# Mutating a nanobody against a PqqD family protein

The target is a PqqD family protein from Erythrobacteraceae: MSEVISSRTVPLPAKDVLSTEVSGAAVLMSMDSGKFIELNETGRDIWKLTDGSTSVSQIVDTLQEQYDVAHDHCLAEVVALYRKLHEEGLVEISS

The starting binder is a 117-residue nanobody (VHH): QVQLQESGGGLVQPGGSLRLSCAASGSSEIILIMGWYRQAPGKQRELVAAILYDGNAGYADSVKGRFTISRDNAKNTVYLQMNSLKPEDTAVYYCTASIDLYGDSYWGQGTQVTVSS

The predicted pose of the binder on its target:
Amino acid sequence: MSEVISSRTVPLPAKDVLSTEVSGAAVLMSMDSGKFIELNETGRDIWKLTDGSTSVSQIVDTLQEQYDVAHDHCLAEVVALYRKLHEEGLVEISS
Amino acid sequence: QVQLQESGGGLVQPGGSLRLSCAASGSSEIILIMGWYRQAPGKQRELVAAILYDGNAGYADSVKGRFTISRDNAKNTVYLQMNSLKPEDTAVYYCTASIDLYGDSYWGQGTQVTVSS
């Protein structure tokens, strides 16, 4: 079953994830799965806020300070990103 | 078309060391990820170590503390220093390279490492 990701979720980087920045993007790789993904500038900014102590709600607030975006749209995009990162083994979502 | 050439495999006693090398040719672009997989007879291929263009590296739990991956970006060459080798490390070792995340990954032909008395 998929984890429920909400505004209260506090995402944590998974163990043994490699990351680097290239040309304003982020590249993430899981040593556990061998999978890797490229994130655009917005995804990189979200990844930088992923620290196990910052909630999705707080991430959305920070992004709205930087980008001209509606709250519900931003929340949906952040949730969608974390769902994808979780499916790829790059973040931990815990209760 | 990127071609990968491994070298450095061979026969070694338990506790010994080997250094694998893999040179990439035919690329004018940055090779974002280089790495090593291995496959022993009857087993699935497994990721051993990977290194990103900036030198950030990771390892499988089974080799942490014994193996070190490094790269020379000027030569497009990746290395695997293998110390304290065990019979369980016996496998064909494959070099890999990825230029981007949406294109092809490139693979070498493999080099045999045999750890045996």

Numbering is sequential along each chain, not by an antibody scheme. The site comprises target strand residues Leu18, Ser19, Thr20, Val22, Val27, Met29, Ser30, Gly34, Phe36 and Glu38, with Ser23 and Met31 in loops. All mutations are in the binder. Every structure and outcome here comes from computation, not from an assay.

## Trial 1: G58F+L101Y

Benchmarked against the starting design, G58F+L101Y ranks far lower for predicted binding. In the start, CDR2 Gly58 grazes target Leu18 and Met31, while CDR3 Leu101 lies against target Val27, Phe36, Ile37 and Glu38. Either new ring could crowd the interface, but the variant cannot be placed reliably.

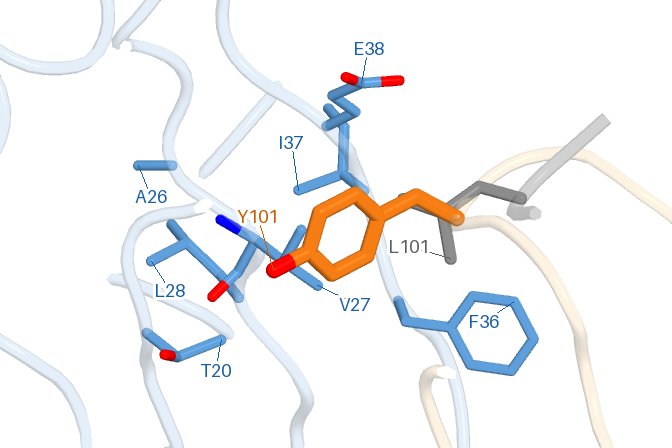
L101Y overlaid on the earlier pose, with the old side chain gray, the new one orange and target residues, including Val27, Phe36 and Glu38, blue. Here and below, any dashes link polar atoms that lie close in one sampled model; the text counts only contacts that most of the models share.

## Trial 2: I33G+D54E

Once I33G+D54E is introduced, the predicted interaction weakens. CDR1 Ile33 covers target Met29 and Phe36, whereas glycine only brushes Phe36. In CDR2, the longer Glu54 loses the hydrogen bond that Asp54 makes to target Thr20. Both losses plausibly matter.

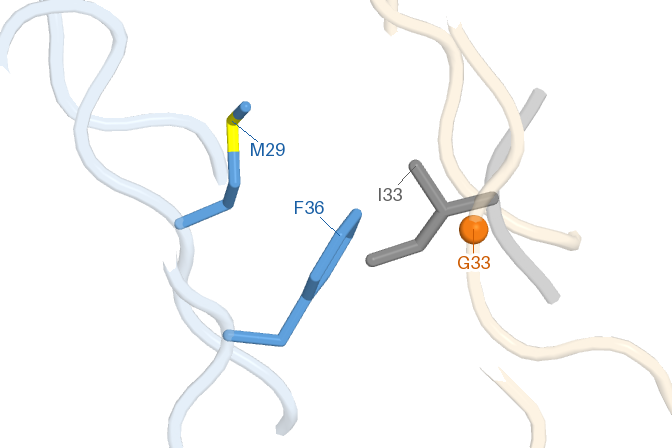
I33G beside target Met29 and Phe36.

## Trial 3: S98A+L101G

The model says S98A+L101G strengthens the interface. In CDR3, Ala98 rests on target Phe36 as serine does, without a polar hydroxyl. Gly101 gives up leucine's packing but hydrogen-bonds through its backbone to target Glu38, which binder Tyr102 now also touches. Shedding bulk may let the loop settle closer. Both mutations are carried forward.

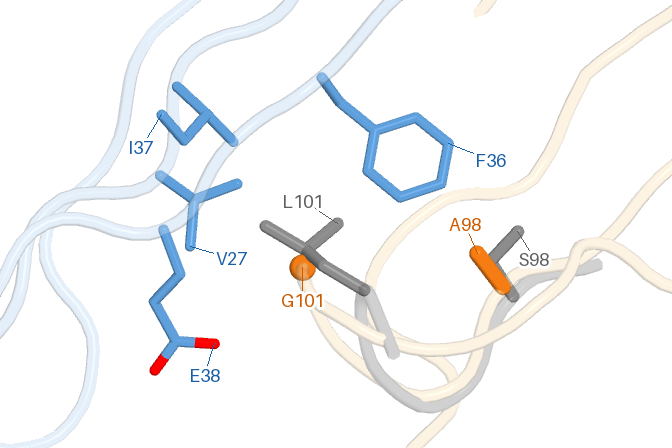
L101G and S98A with target Val27, Phe36, Ile37 and Glu38.

## Trial 4: D54Q+G101Y

Incorporating D54Q+G101Y is expected to reduce affinity. Gln54 keeps the hydrogen bond to target Thr20 and adds one to the backbone of target Glu21. Tyr101 leans on target Phe36 and Ile37, but the backbone bond to Glu38 disappears, as does binder Tyr102's contact there. That makes position 101 the likelier cause.

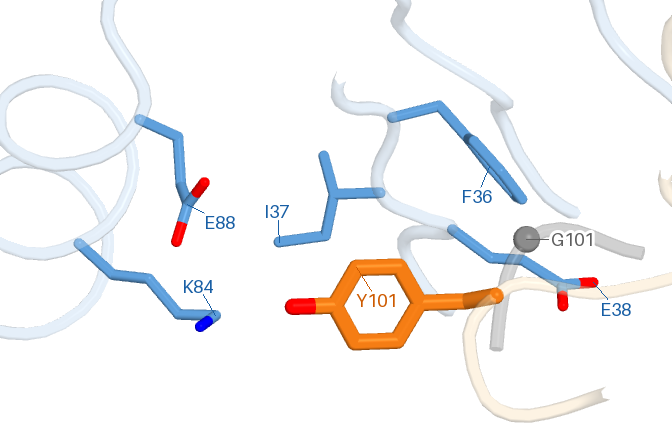
G101Y with target Phe36, Ile37 and Glu38.

## Trial 5: L32K+G58T

The computed effect of L32K+G58T on binding is severely detrimental. Lysine puts a charge where CDR1 Leu32 meets the hydrophobic target Val27, and threonine adds a branched side chain near target Leu18 and Met31. With no trustworthy pose, the two cannot be separated.

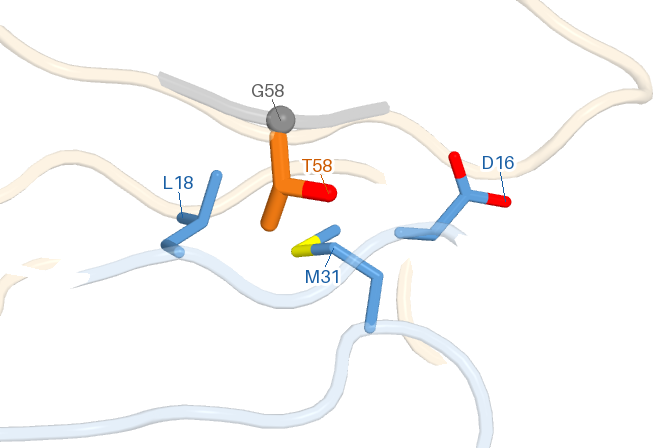
G58T overlaid on the earlier pose, near target Asp16, Leu18 and Met31.

## Trial 6: Y59L+A98Y

Judged against the best design so far, the Y59L+A98Y variant's predicted hold is about as firm. CDR2 position 59 skims target Met31 either way, and Tyr98 still meets target Phe36. Binder Gly101 and Tyr102 lose target Glu38, perhaps offset by new packing of binder Leu47 on target Met29 and binder Asp54 on target Thr20. Neither mutation is kept.

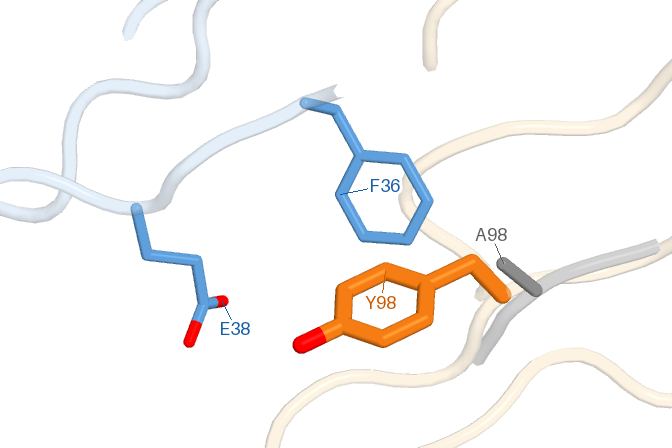
A98Y beside target Phe36 and Glu38.

## Trial 7: A50W+G101R

Against the best design so far, A50W+G101R ranks far lower for predicted binding. CDR2 Ala50 already touches target Met29 and Met31, so tryptophan may not fit. Arginine might pair with target Glu38 but sacrifices glycine's backbone freedom. The modelled complex is too uncertain to check either idea.

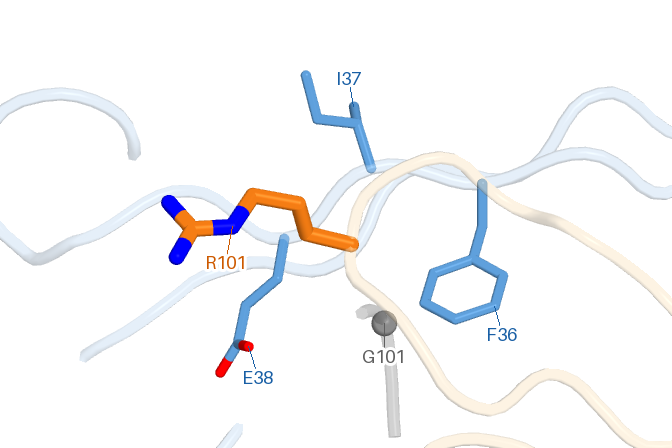
G101R with target Phe36, Ile37 and Glu38.

## Trial 8: I33E+L52M

With I33E+L52M in place, the modelled interaction weakens. Glu33 still reaches target Met29 and Phe36, but a carboxylate is probably costly on that greasy surface. CDR2 Leu52 spans target Leu18, Ser19 and Thr20, whereas methionine misses Ser19. Binder Gly101 also loses its bond to target Glu38.

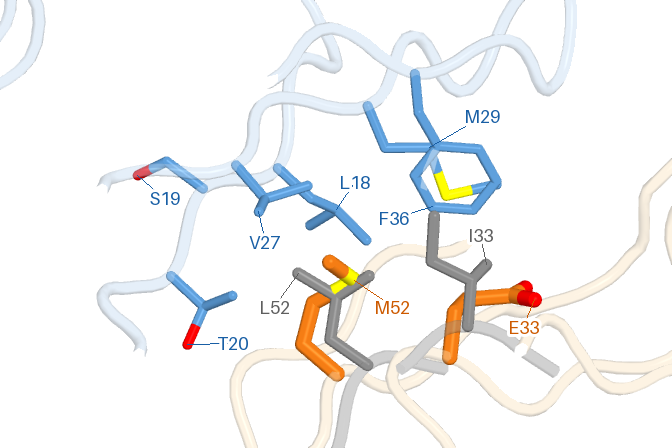
L52M and I33E with target Leu18, Ser19, Thr20, Met29 and Phe36.

## Trial 9: D100S+D104E

The model predicts that D100S+D104E strengthens the interface. CDR3 Asp100 sits at the edge of target Glu38, a like charge; serine removes that potential repulsion and hydrogen-bonds to it. Glu104 merely grazes target Phe36, so serine seems the likelier contributor.

Elsewhere, binder Ile30, Leu32 and Leu47 gain contacts with target Val22, Glu38 and Met29, respectively. Target Asp16 loses both its salt bridge to binder Lys64 and its unfavorable neighbor, binder Asp61. Both mutations are carried forward.

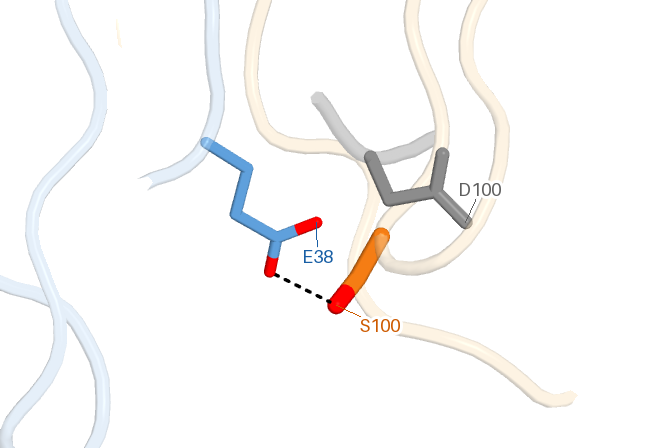
D100S beside target Glu38.

## Trial 10: I33L+Y59W

Incorporating I33L+Y59W is expected to reduce affinity sharply. Ile33 now bridges target Val27, Met29 and Phe36; leucine misses Val27, and binder Leu32 shifts from target Glu38 to Phe36. Trp59, like tyrosine, hardly reaches target Met31. Isoleucine's branching may matter, though these modest shifts do not fully explain so large a drop.

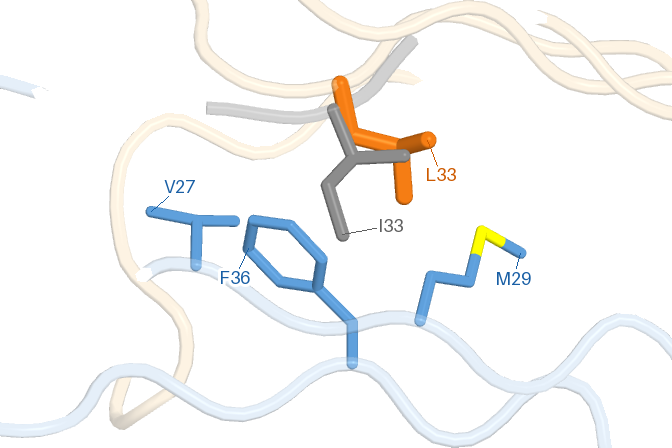
I33L with target Val27, Met29 and Phe36.

## Trial 11: A57T+G103E

The predicted effect of A57T+G103E on binding is roughly neutral. CDR2 position 57 only brushes target Leu18, and CDR3 position 103 only brushes target Phe36, before and after. Both appear peripheral, and neither mutation is kept.

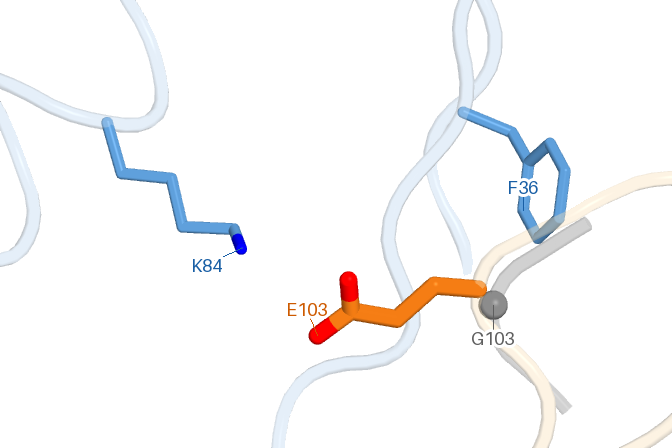
G103E near target Phe36 and Lys84.

## Trial 12: N56Q+G103Y

Judged against the best design so far, the N56Q+G103Y variant's computed hold is neither firmer nor looser. CDR2 Gln56 preserves asparagine's hydrogen bond to the backbone of target Ser19 and adds packing against target Leu18. Tyr103 stays at the fringe of target Phe36. Neither is kept.

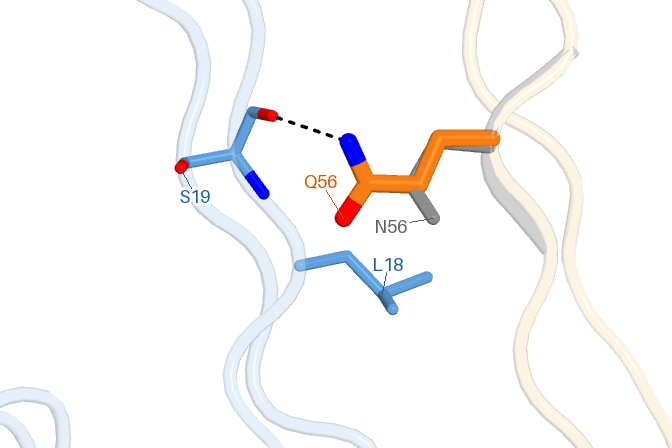
N56Q beside target Leu18 and Ser19.

## Trial 13: L52I+Y102P

Benchmarked against the best design so far, L52I+Y102P ranks lower for predicted binding. Ile52 keeps target Leu18 and Thr20 but, like methionine, misses Ser19. Pro102 drops tyrosine's faint contact with target Phe36 and may constrain CDR3. Binder Ile30 and Leu32 also come away from target Val22.

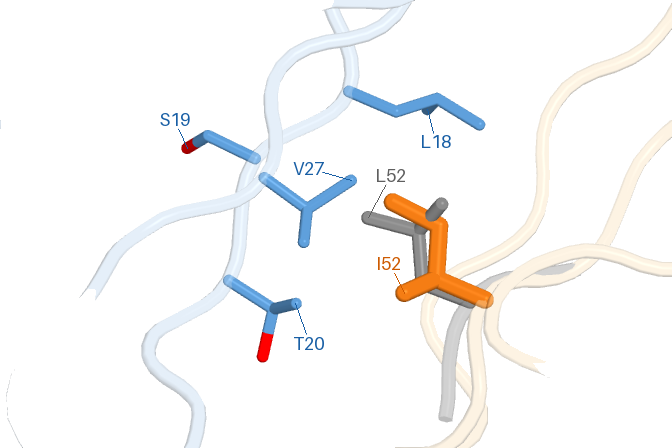
L52I with target Leu18, Ser19, Thr20 and Val27.

## Trial 14: L52D+G103A

Once L52D+G103A is introduced, the predicted interaction weakens greatly. Of leucine's partners, the short, charged Asp52 retains only target Thr20, and binder Ile33 loses target Phe36. Ala103 remains marginal at a position that tolerates larger residues, which points to the aspartate.

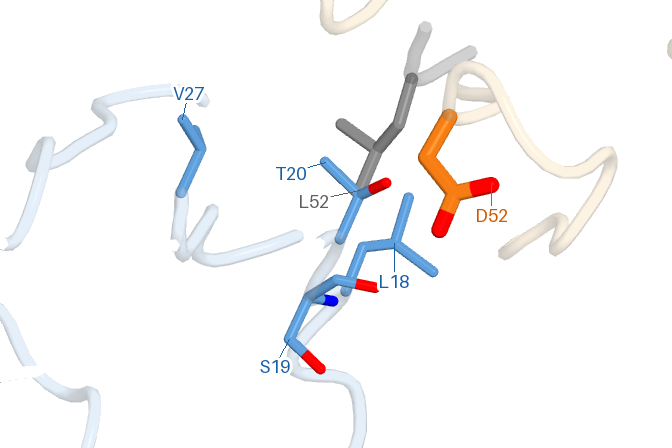
L52D with target Leu18, Ser19, Thr20 and Val27.

## Trial 15: N56T+G103T

The model says N56T+G103T strengthens the interface. Thr56 trades the hydrogen bond to target Ser19's backbone for packing on target Leu18, while Thr103 just skims target Phe36. Gln56 also reaches Leu18 without a gain, so that contact alone is no explanation; threonine's compact shape may help. Both mutations are carried forward.

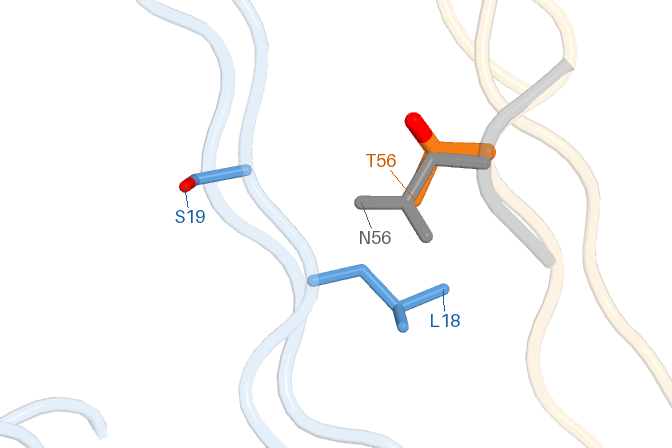
N56T beside target Leu18 and Ser19.

## Trial 16: I99V+Y102E

Incorporating I99V+Y102E is expected to leave affinity about the same. CDR3 position 99 has no steady target contact with either residue, and Glu102 is as marginal to target Phe36 as tyrosine. The ring seems dispensable at this stage. Neither mutation is kept.

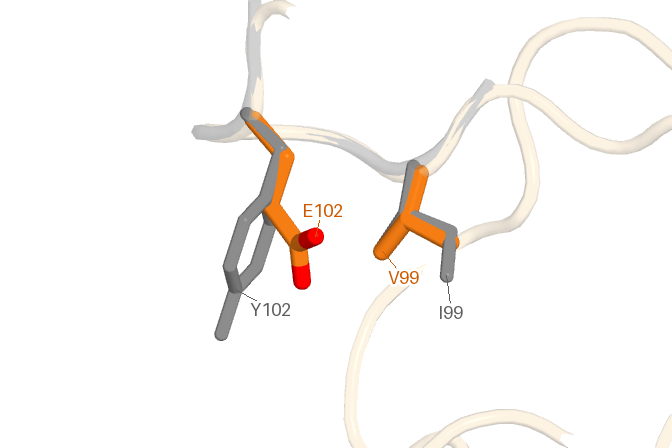
Y102E and I99V, with no target residue close enough to draw.

## Trial 17: A50F+A98F

The computed effect of A50F+A98F on binding is detrimental. Phe50 extends alanine's contact with target Met29 to Met31, and Phe98 reaches beyond target Phe36 to Val27 and Glu38. However, framework Leu47 loses target Met29. Since tyrosine is tolerated at 98 in trial 6, crowding at 50 is the likelier problem.

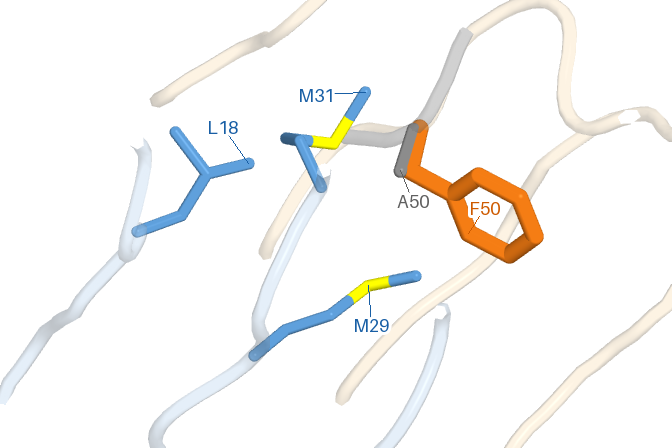
A50F with target Leu18, Met29 and Met31.

## Trial 18: E29R+T103S

Judged against the best design so far, the E29R+T103S variant's predicted hold is essentially unchanged. CDR1 position 29 makes no lasting target contact with either charge, and Ser103 grazes target Phe36 as threonine does. Neither is kept.

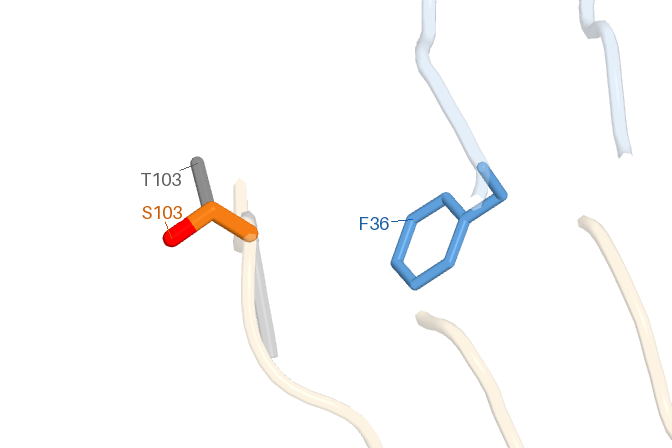
T103S near target Phe36.

## The final design

The best design overall comes from trial 15 and carries N56T+S98A+D100S+L101G+G103T+D104E. It ranks far above the start for predicted binding, with a confidently modelled interface.

Its sequence is: QVQLQESGGGLVQPGGSLRLSCAASGSSEIILIMGWYRQAPGKQRELVAAILYDGTAGYADSVKGRFTISRDNAKNTVYLQMNSLKPEDTAVYYCTAAISGYTESYWGQGTQVTVSS

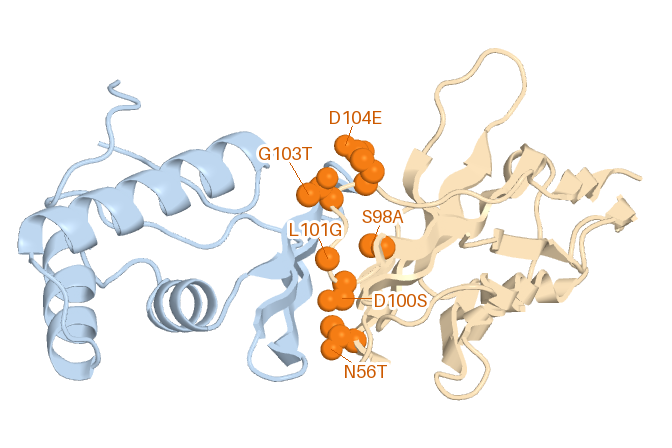
The whole final complex, with the target pale blue, the binder pale orange and side chains that differ from the start as orange spheres.

## What this target wants

The predictions favor closely fitted hydrophobic side chains over the target's strands. Binder Ile33 covers target Val27, Met29 and Phe36, and binder Leu52 spans target Leu18 to Thr20. Every variant replacing either fares worse, even with a leucine–isoleucine swap, though always alongside another mutation. Binder Ile30, Leu32 and Tyr53 gather around target Val22, while binder Leu47 and a small Ala50 meet target Met29. Alanine at 98 suffices against target Phe36.

At the polar contacts, the predictions favor small, uncharged residues facing target Glu38, as with binder Ser100 and Gly101. Binder Asp54 hydrogen-bonds to target Thr20, and the compact binder Thr56 rests on target Leu18.

The changes to avoid, as modelled, are charges at binder positions 32, 33 and 52, bulk at 50 and 101, an acid at 100 and possibly any side chain at 58. Binder positions 29, 57, 99 and 103 appear tolerant of the substitutions tried.